User: An arginine sits on a strand of my target, an archaeal DUF2299 domain-containing protein, right where a 74-residue minibinder is modelled to dock. How do the two fit together?

Target: MVKDKVEKWCSEEGILKEKVDDPNSEFNLVISFPDEAQVLNILQPKGKDYVWIVSRTVVSSEHKERLKKKSAEELENFLWDLRFTLASRPTSFNLQISNGVLEGFTITYRIYSDGLNKHTLMQAIREVHKSRLIVLWKLIHATK

Starting binder: DLYFKLFHFVIPFDDDDDDDDDDEPPYYISILSSPGISEEAMYKEVREVMKKNGVNPDKYDEKIKRRLKKVFGR

Modelled complex:
Amino acid sequence: MVKDKVEKWCSEEGILKEKVDDPNSEFNLVISFPDEAQVLNILQPKGKDYVWIVSRTVVSSEHKERLKKKSAEELENFLWDLRFTLASRPTSFNLQISNGVLEGFTITYRIYSDGLNKHTLMQAIREVHKSRLIVLWKLIHATK
Amino acid sequence: DLYFKLFHFVIPFDDDDDDDDDDEPPYYISILSSPGISEEAMYKEVREVMKKNGVNPDKYDEKIKRRLKKVFGR
Repeated sequence: MVKDKVEKWCSEEGILKEKVDDPNSEFNLVISFPDEAQVLNILQPKGKDYVWIVSRTVVSSEHKERLKKKSAEELENFLWDLRFTLASRPTSFNLQISNGVLEGFTITYRIYSDGLNKHTLMQAIREVHKSRLIVLWKLIHATK
Repeated sequence: DLYFKLFHFVIPFDDDDDDDDDDEPPYYISILSSPGISEEAMYKEVREVMKKNGVNPDKYDEKIKRRLKKVFGR
């Protein structure tokens, strides 16, 4: 029932791209948003009453090398600026960091069944993308 | 005007994995790179990401190459 609703809404918006075979989920979808070049997962973990919107990004070796040229103080300020910015948003986040250098990040949002409708789903998709975009832009700006 | 390139692919499940890390969803991973990254450089990046996630990239080498061919227009 949740699966059918989410698939229907994503298809109506033309963003449904793929169904992932995931034994740990009731369903796992790939959607494209805001365009064909960017994707998100929408899934329901088995036995849970929420839908999870997930974006996971890995920083390439090239951008990591550019970050490594910064001082330890500059790296720490960059990471804390990210934390403060992301903590102010309704999405959850996890930063993967090694020796002070950002290696990747995950942005997520949960929608519990009593709050799930097409409006809240589409809002959550936009919020996950905006949080992802904040990290992408700050990272690009810091490594130019 | 384009300041980055994203390449996305699925991290496959490892059949031999007895790992209890059940909160990490299997999903597409996006690699953030320069817009002019070469196909060969992205191939190396994908393989490194798979290794870091406990997946032997040699098992998926042809799938990686096929995906890269489509993304890079070959």

Expert: That is target R56. The binder's second strand pairs with the backbone of target R56, V58 and S60, while its first strand lies against target A37 to V39 and its first helix reaches target S61. All structures and outcomes here are computed, not measured, with each effect coming from a comparison of predicted interfaces. Each mutant is judged against the reference, the best design so far.

User: What does I31H/L32R do?

Expert: It is predicted to weaken binding. In the second strand, binder I31 rests on target S60, and binder L32 on target L136 and L139. The mutant cannot be placed reliably, but a charged arginine plausibly suits those leucines poorly.

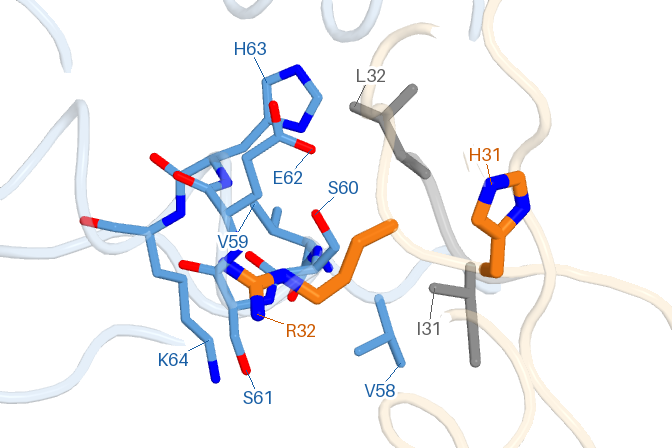
I31H/L32R laid onto the earlier pose near target V58 to K64, with old side chains gray, new ones orange and target residues blue. Here and below, any dashes link polar atoms that lie close in one sampled model; the text follows the consensus of the predictions, so the two can differ.

User: And Y3Q/D23E?

Expert: Predicted binding is essentially unchanged, so the reference stays. Either residue at binder position 3 only grazes target I140, and neither acid at loop position 23 finds a lasting partner.

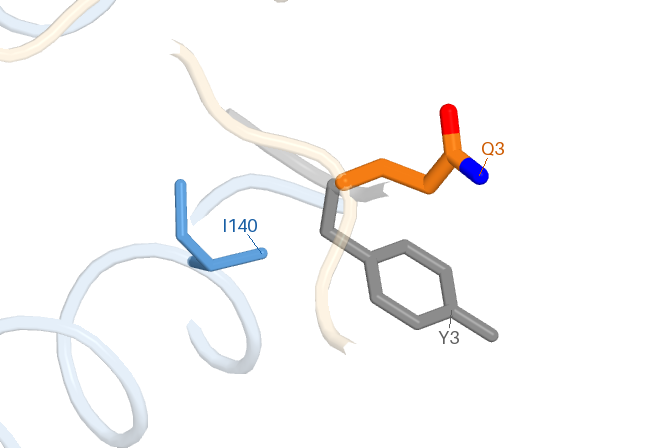
Y3Q beside target I140.

User: How does V10L/P26S fare?

Expert: It is a far better predicted binder and becomes the reference. In the first strand, binder L10 reaches target V20, where the shorter valine had no stable contact. Binder S26 keeps the loop's backbone hydrogen bond to target N28 and replaces proline's packing on target D22 with another. Nearby, binder E24 gains a backbone bond to target N24, though binder Y27 loses its bond to target R56. Either swap, or both, could be responsible.

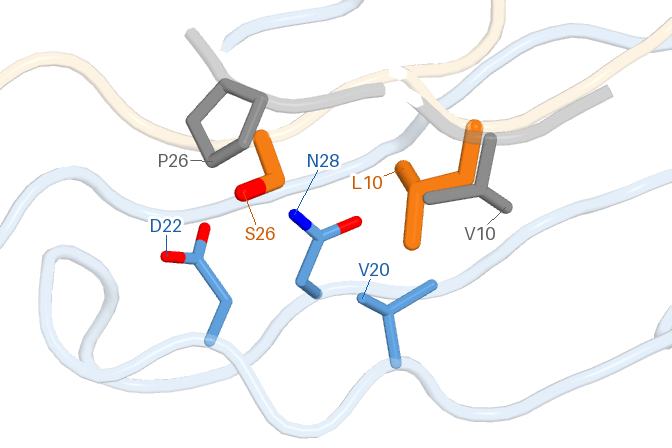
V10L/P26S with target V20, D22 and N28.

User: What about Y28H/N53Y?

Expert: It is predicted to destabilize the complex greatly. Binder Y28 hydrogen-bonds to target E18 and lies against target E18, V30 and V39; of these, the smaller histidine keeps only V30. In the binder helix, N53Y trades a hydrogen bond to target R56 for contact with target V58. Both losses may matter.

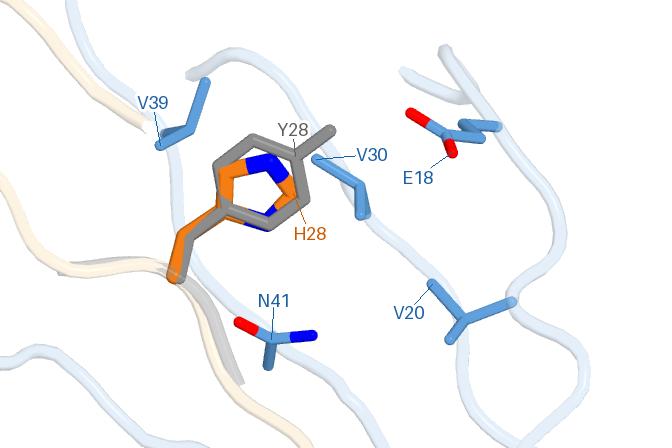
Y28H among target E18, V30, V39 and N41.

User: H8Y/D23H?

Expert: This mutant underperforms in silico. Binder Y8 still meets target A37 and V39 and adds target K17, but lacks histidine's hydrogen bond to the A37 backbone, a possible cost. Binder position 23 loses only a faint touch on target N24.

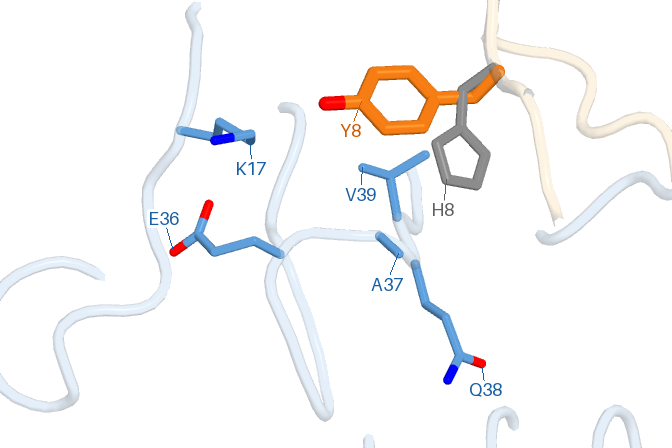
H8Y near target K17, A37 and V39.

User: What happens with L10W/E24L/S26T/I31L?

Expert: It is a far poorer predicted binder. In the reference, binder L10 meets target V20, binder E24 and S26 make backbone hydrogen bonds to target N24, D22 and N28, and binder I31 skims target V58 and S60. The mutant has no trustworthy docked arrangement, so contacts cannot show which swap hurts.

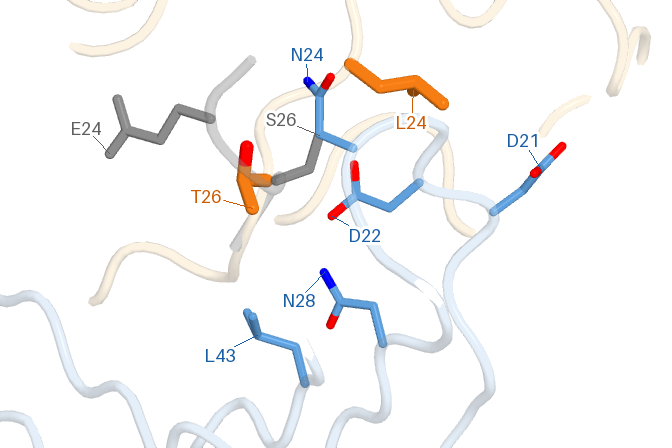
E24L/S26T near target D22, N24 and N28.

User: And Y28Q/E45Q?

Expert: Binding is predicted to weaken sharply, again with no reliable placement. Glutamine removes the binder ring that covered target V30 and V39, while E45Q neutralizes a helix residue that bonded to target S61. Losing the ring is a reasonable but unproven explanation.

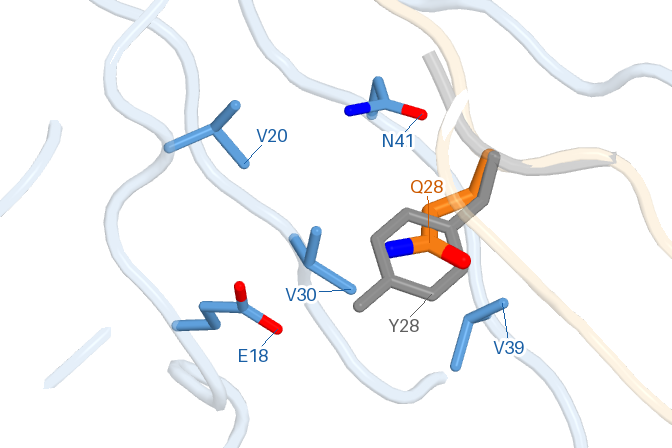
Y28Q with target E18, V30, V39 and N41.

User: What does L32V do alone?

Expert: It is predicted to strengthen binding and is carried forward. Binder V32 preserves the backbone pairing with target V58 and S60 and the contact with target L136, exchanging target L139 for T57. Valine's branched side chain favors strands, so it may steady this pairing while staying nonpolar.

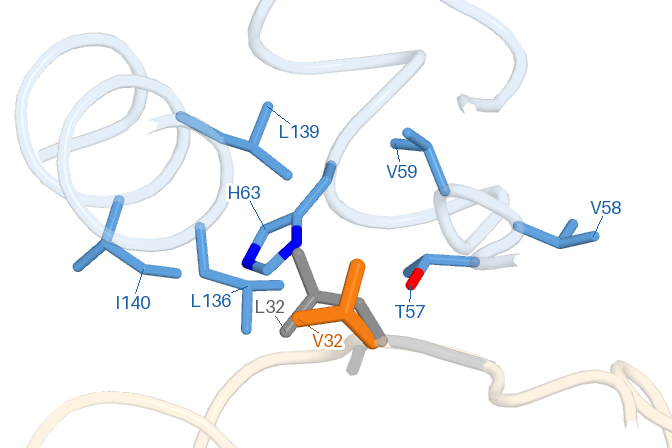
L32V among target T57, V58, L136 and L139.

User: How about H8R/F13V/S30G/N53R?

Expert: It underperforms heavily in silico. Binder R8 loses target A37, binder V13 loses target P23, and binder R53 puts a positive charge beside target R56 where there was a hydrogen bond. Binder G30 retains the strand pairing, though glycine may loosen it. Any of these could contribute.

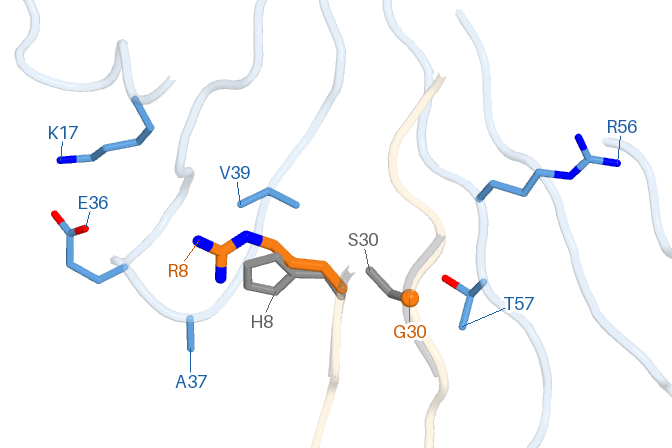
H8R/S30G near target A37, V39, R56 and T57.

User: D23R/I29E?

Expert: The pair is predicted to destabilize the complex greatly. Binder E29 gains a salt bridge with target R56 but loses isoleucine's packing on target V58, while binder position 23 still only brushes target N24. Backbone bonds to target N24 and E62 also disappear. The charge pair may be poor compensation for nonpolar cover on the strand.

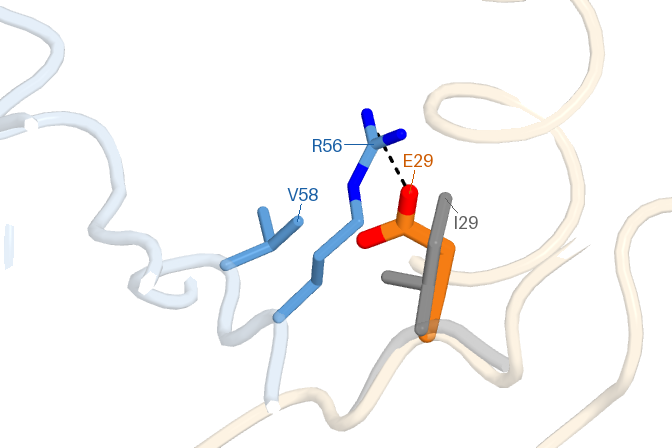
I29E beside target R56 and V58.

User: What comes of F4Y/S33A?

Expert: It outperforms the reference in silico and replaces it. Binder Y4 lies on target L136 and I140 as phenylalanine did, and binder A33, like serine, hardly meets the target. Neighboring binder S34 gains a hydrogen bond to target R66 and loses a backbone bond to target E62. The swapped residues' own contacts do not explain the gain.

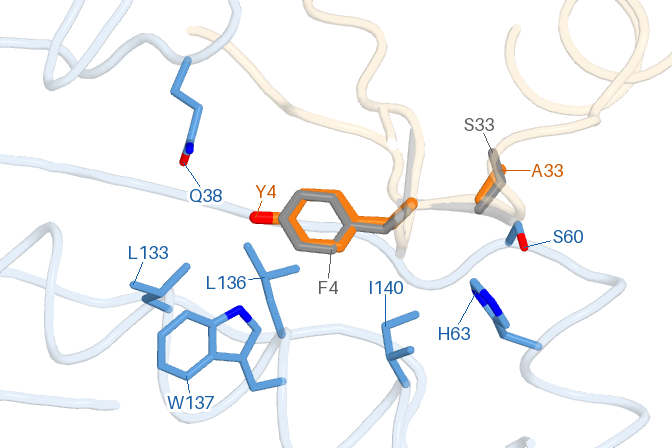
F4Y/S33A with target S60, H63, L136 and I140.

User: And L10T/D22S?

Expert: This is a poorer predicted binder. The shorter, polar binder T10 no longer holds target V20, and binder S22 loses aspartate's backbone bond to target N24. Each swap removes a contact, so neither can take sole blame.

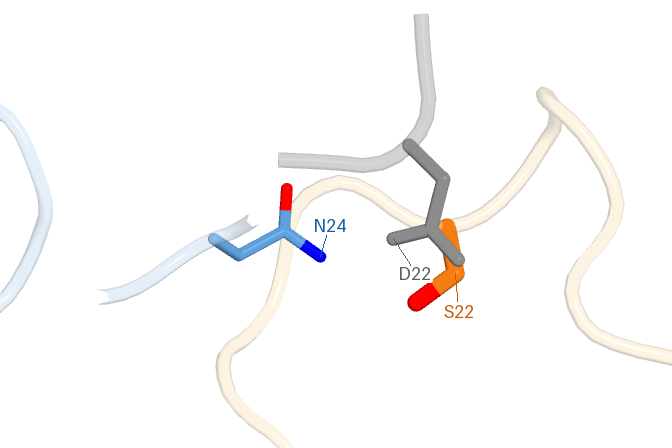
D22S beside target N24.

User: What about L6E/L10F/E24D/P25L?

Expert: Predicted binding weakens greatly. Binder E6 exchanges packing on target Q38 for a salt bridge with target R132, and binder F10 still meets target V20. The binder loop lets go, which may be the larger cost: position 24 loses target N24, and position 25 loses target L43 and P45.

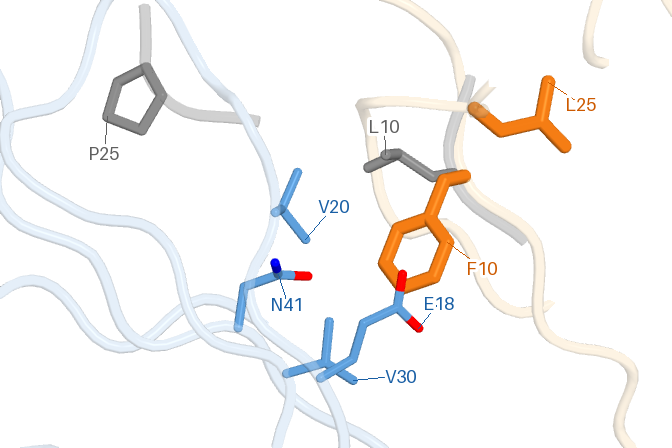
L10F/P25L near target E18, V20, V30 and N41, with the old binder laid onto the new pose.

User: How does L10I/Y27L/Y28F/S34A do?

Expert: It underperforms in silico. Binder I10 keeps target V20, while binder L27 keeps target N41 and V54 but loses R56. Binder F28 packs like tyrosine but has no hydroxyl for target E18, and binder A34 gives up hydrogen bonds to target E62 and R66. Those missing polar links are plausible causes.

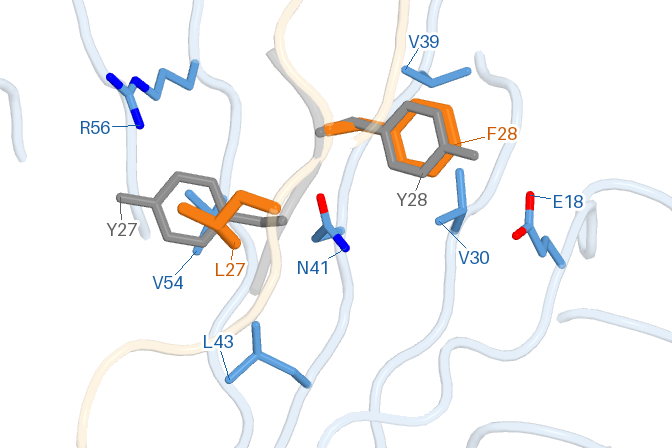
Y27L/Y28F among target E18, V30, N41, V54 and R56.

User: H8F/V32T?

Expert: It is a much poorer predicted binder. Binder F8 loses histidine's bond to the target A37 backbone and its packing on target Q38 and V39. Binder T32 hydrogen-bonds to target S60 and H63 and touches V59, but leaves target T57 and L136 and no longer pairs backbone to backbone with S60. Its hydroxyl may draw the strand out of position, though the swaps are not separated.

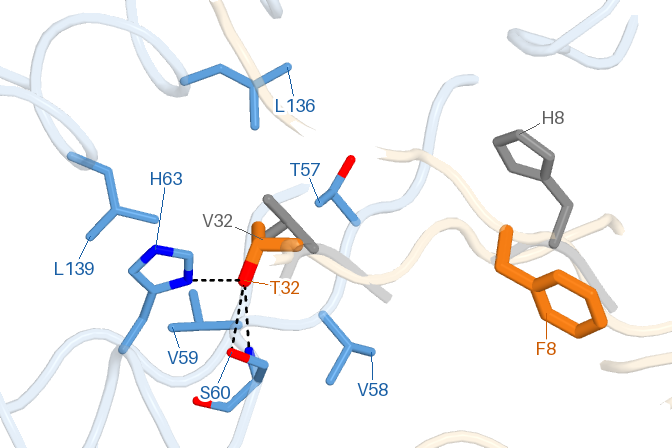
H8F/V32T with target T57, V59, S60, H63 and L136.

User: What does H8N/Y27L/I29V/V46A do?

Expert: It is predicted to stabilize the complex, and all four swaps enter the reference. Binder N8 keeps the bond to the target A37 backbone, binder L27 still meets target N41, V54 and R56, and binder V29 still covers target R56 and V58. Binder position 46 has no stable target contact either way. Elsewhere, binder Y3 and L6 settle onto target I140 and L136. Smaller side chains may allow a closer fit, but no single swap earns the credit.

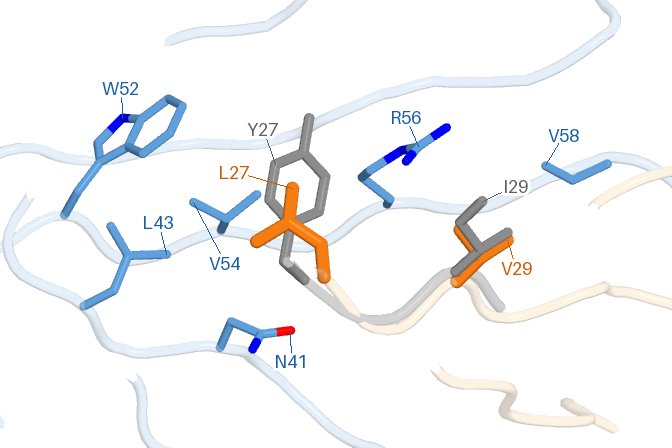
Y27L/I29V near target N41, V54, R56 and V58.

User: And E45D?

Expert: It performs about equally in silico and is not kept. The shorter acid makes the same contacts with target S60 and S61, suggesting that either length serves.

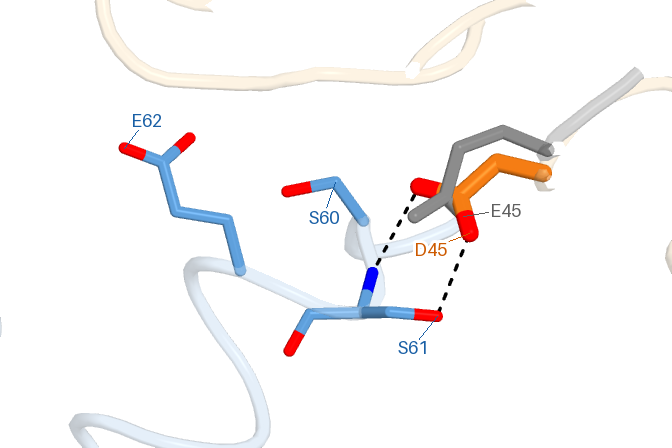
E45D beside target S60, S61 and E62.

User: What about L27Y/Y28F?

Expert: It is predicted to weaken binding. Binder Y27 keeps target V54 and R56 but loses N41, and binder F28 loses the hydrogen bond to target E18. Phenylalanine has now fared worse beside both leucine and tyrosine, which implicates the hydroxyl without isolating it.

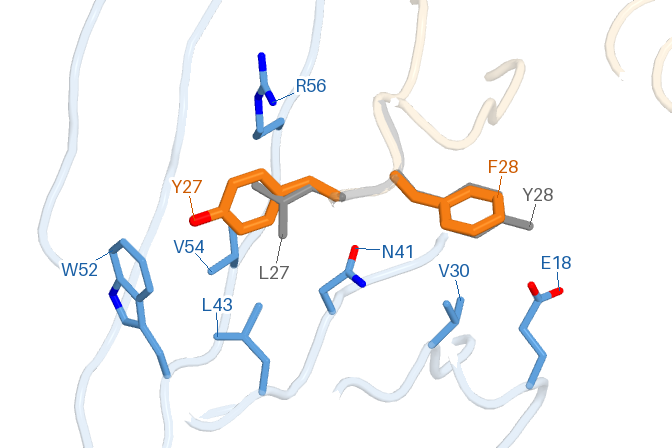
L27Y/Y28F among target E18, V30, N41, V54 and R56.

User: Which design comes out best?

Expert: The one carrying F4Y/H8N/V10L/P26S/Y27L/I29V/L32V/S33A/V46A. It is a far better predicted binder than the start, with a confidently modelled interface.

Its sequence: DLYYKLFNFLIPFDDDDDDDDDDEPSLYVSIVASPGISEEAMYKEAREVMKKNGVNPDKYDEKIKRRLKKVFGR

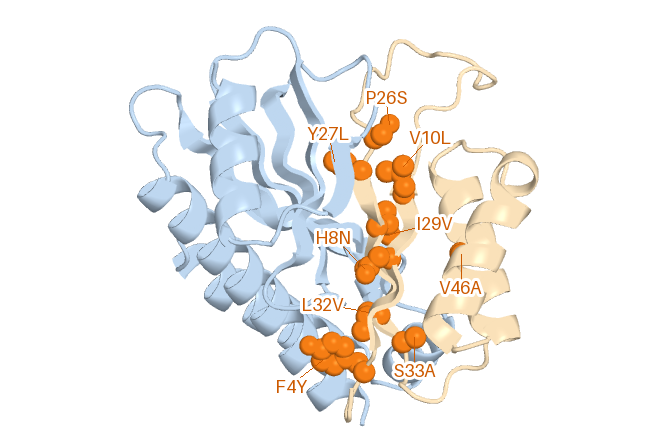
The final complex, with the target pale blue, the binder pale orange and side chains that differ from the start as orange spheres.

User: So what does this target want from a binder?

Expert: The predictions favor a strand paired with target R56, V58 and S60, bearing nonpolar side chains at binder positions 27, 29 and 32. Valine at 32 is the only gain traced to a single swap, so the other preferences are inferences. They include tyrosine at binder 28 for target E18, V30 and V39, leucine at binder 10 for target V20, and a compact hydrogen-bonding residue at binder 8 for target A37. Around these, the favored design has an aromatic ring at binder 4 on target L136 and I140, proline and serine at binder 25 and 26, and polar residues at binder 34, 45 and 53 for target E62, S61 and R56 respectively.

The predictions disfavor mutants with charge at binder 29, polarity at 32, bulky residues at 8 or 53, or a replacement for Y28. A new salt bridge is no assurance of better predicted binding when packing is lost along with it.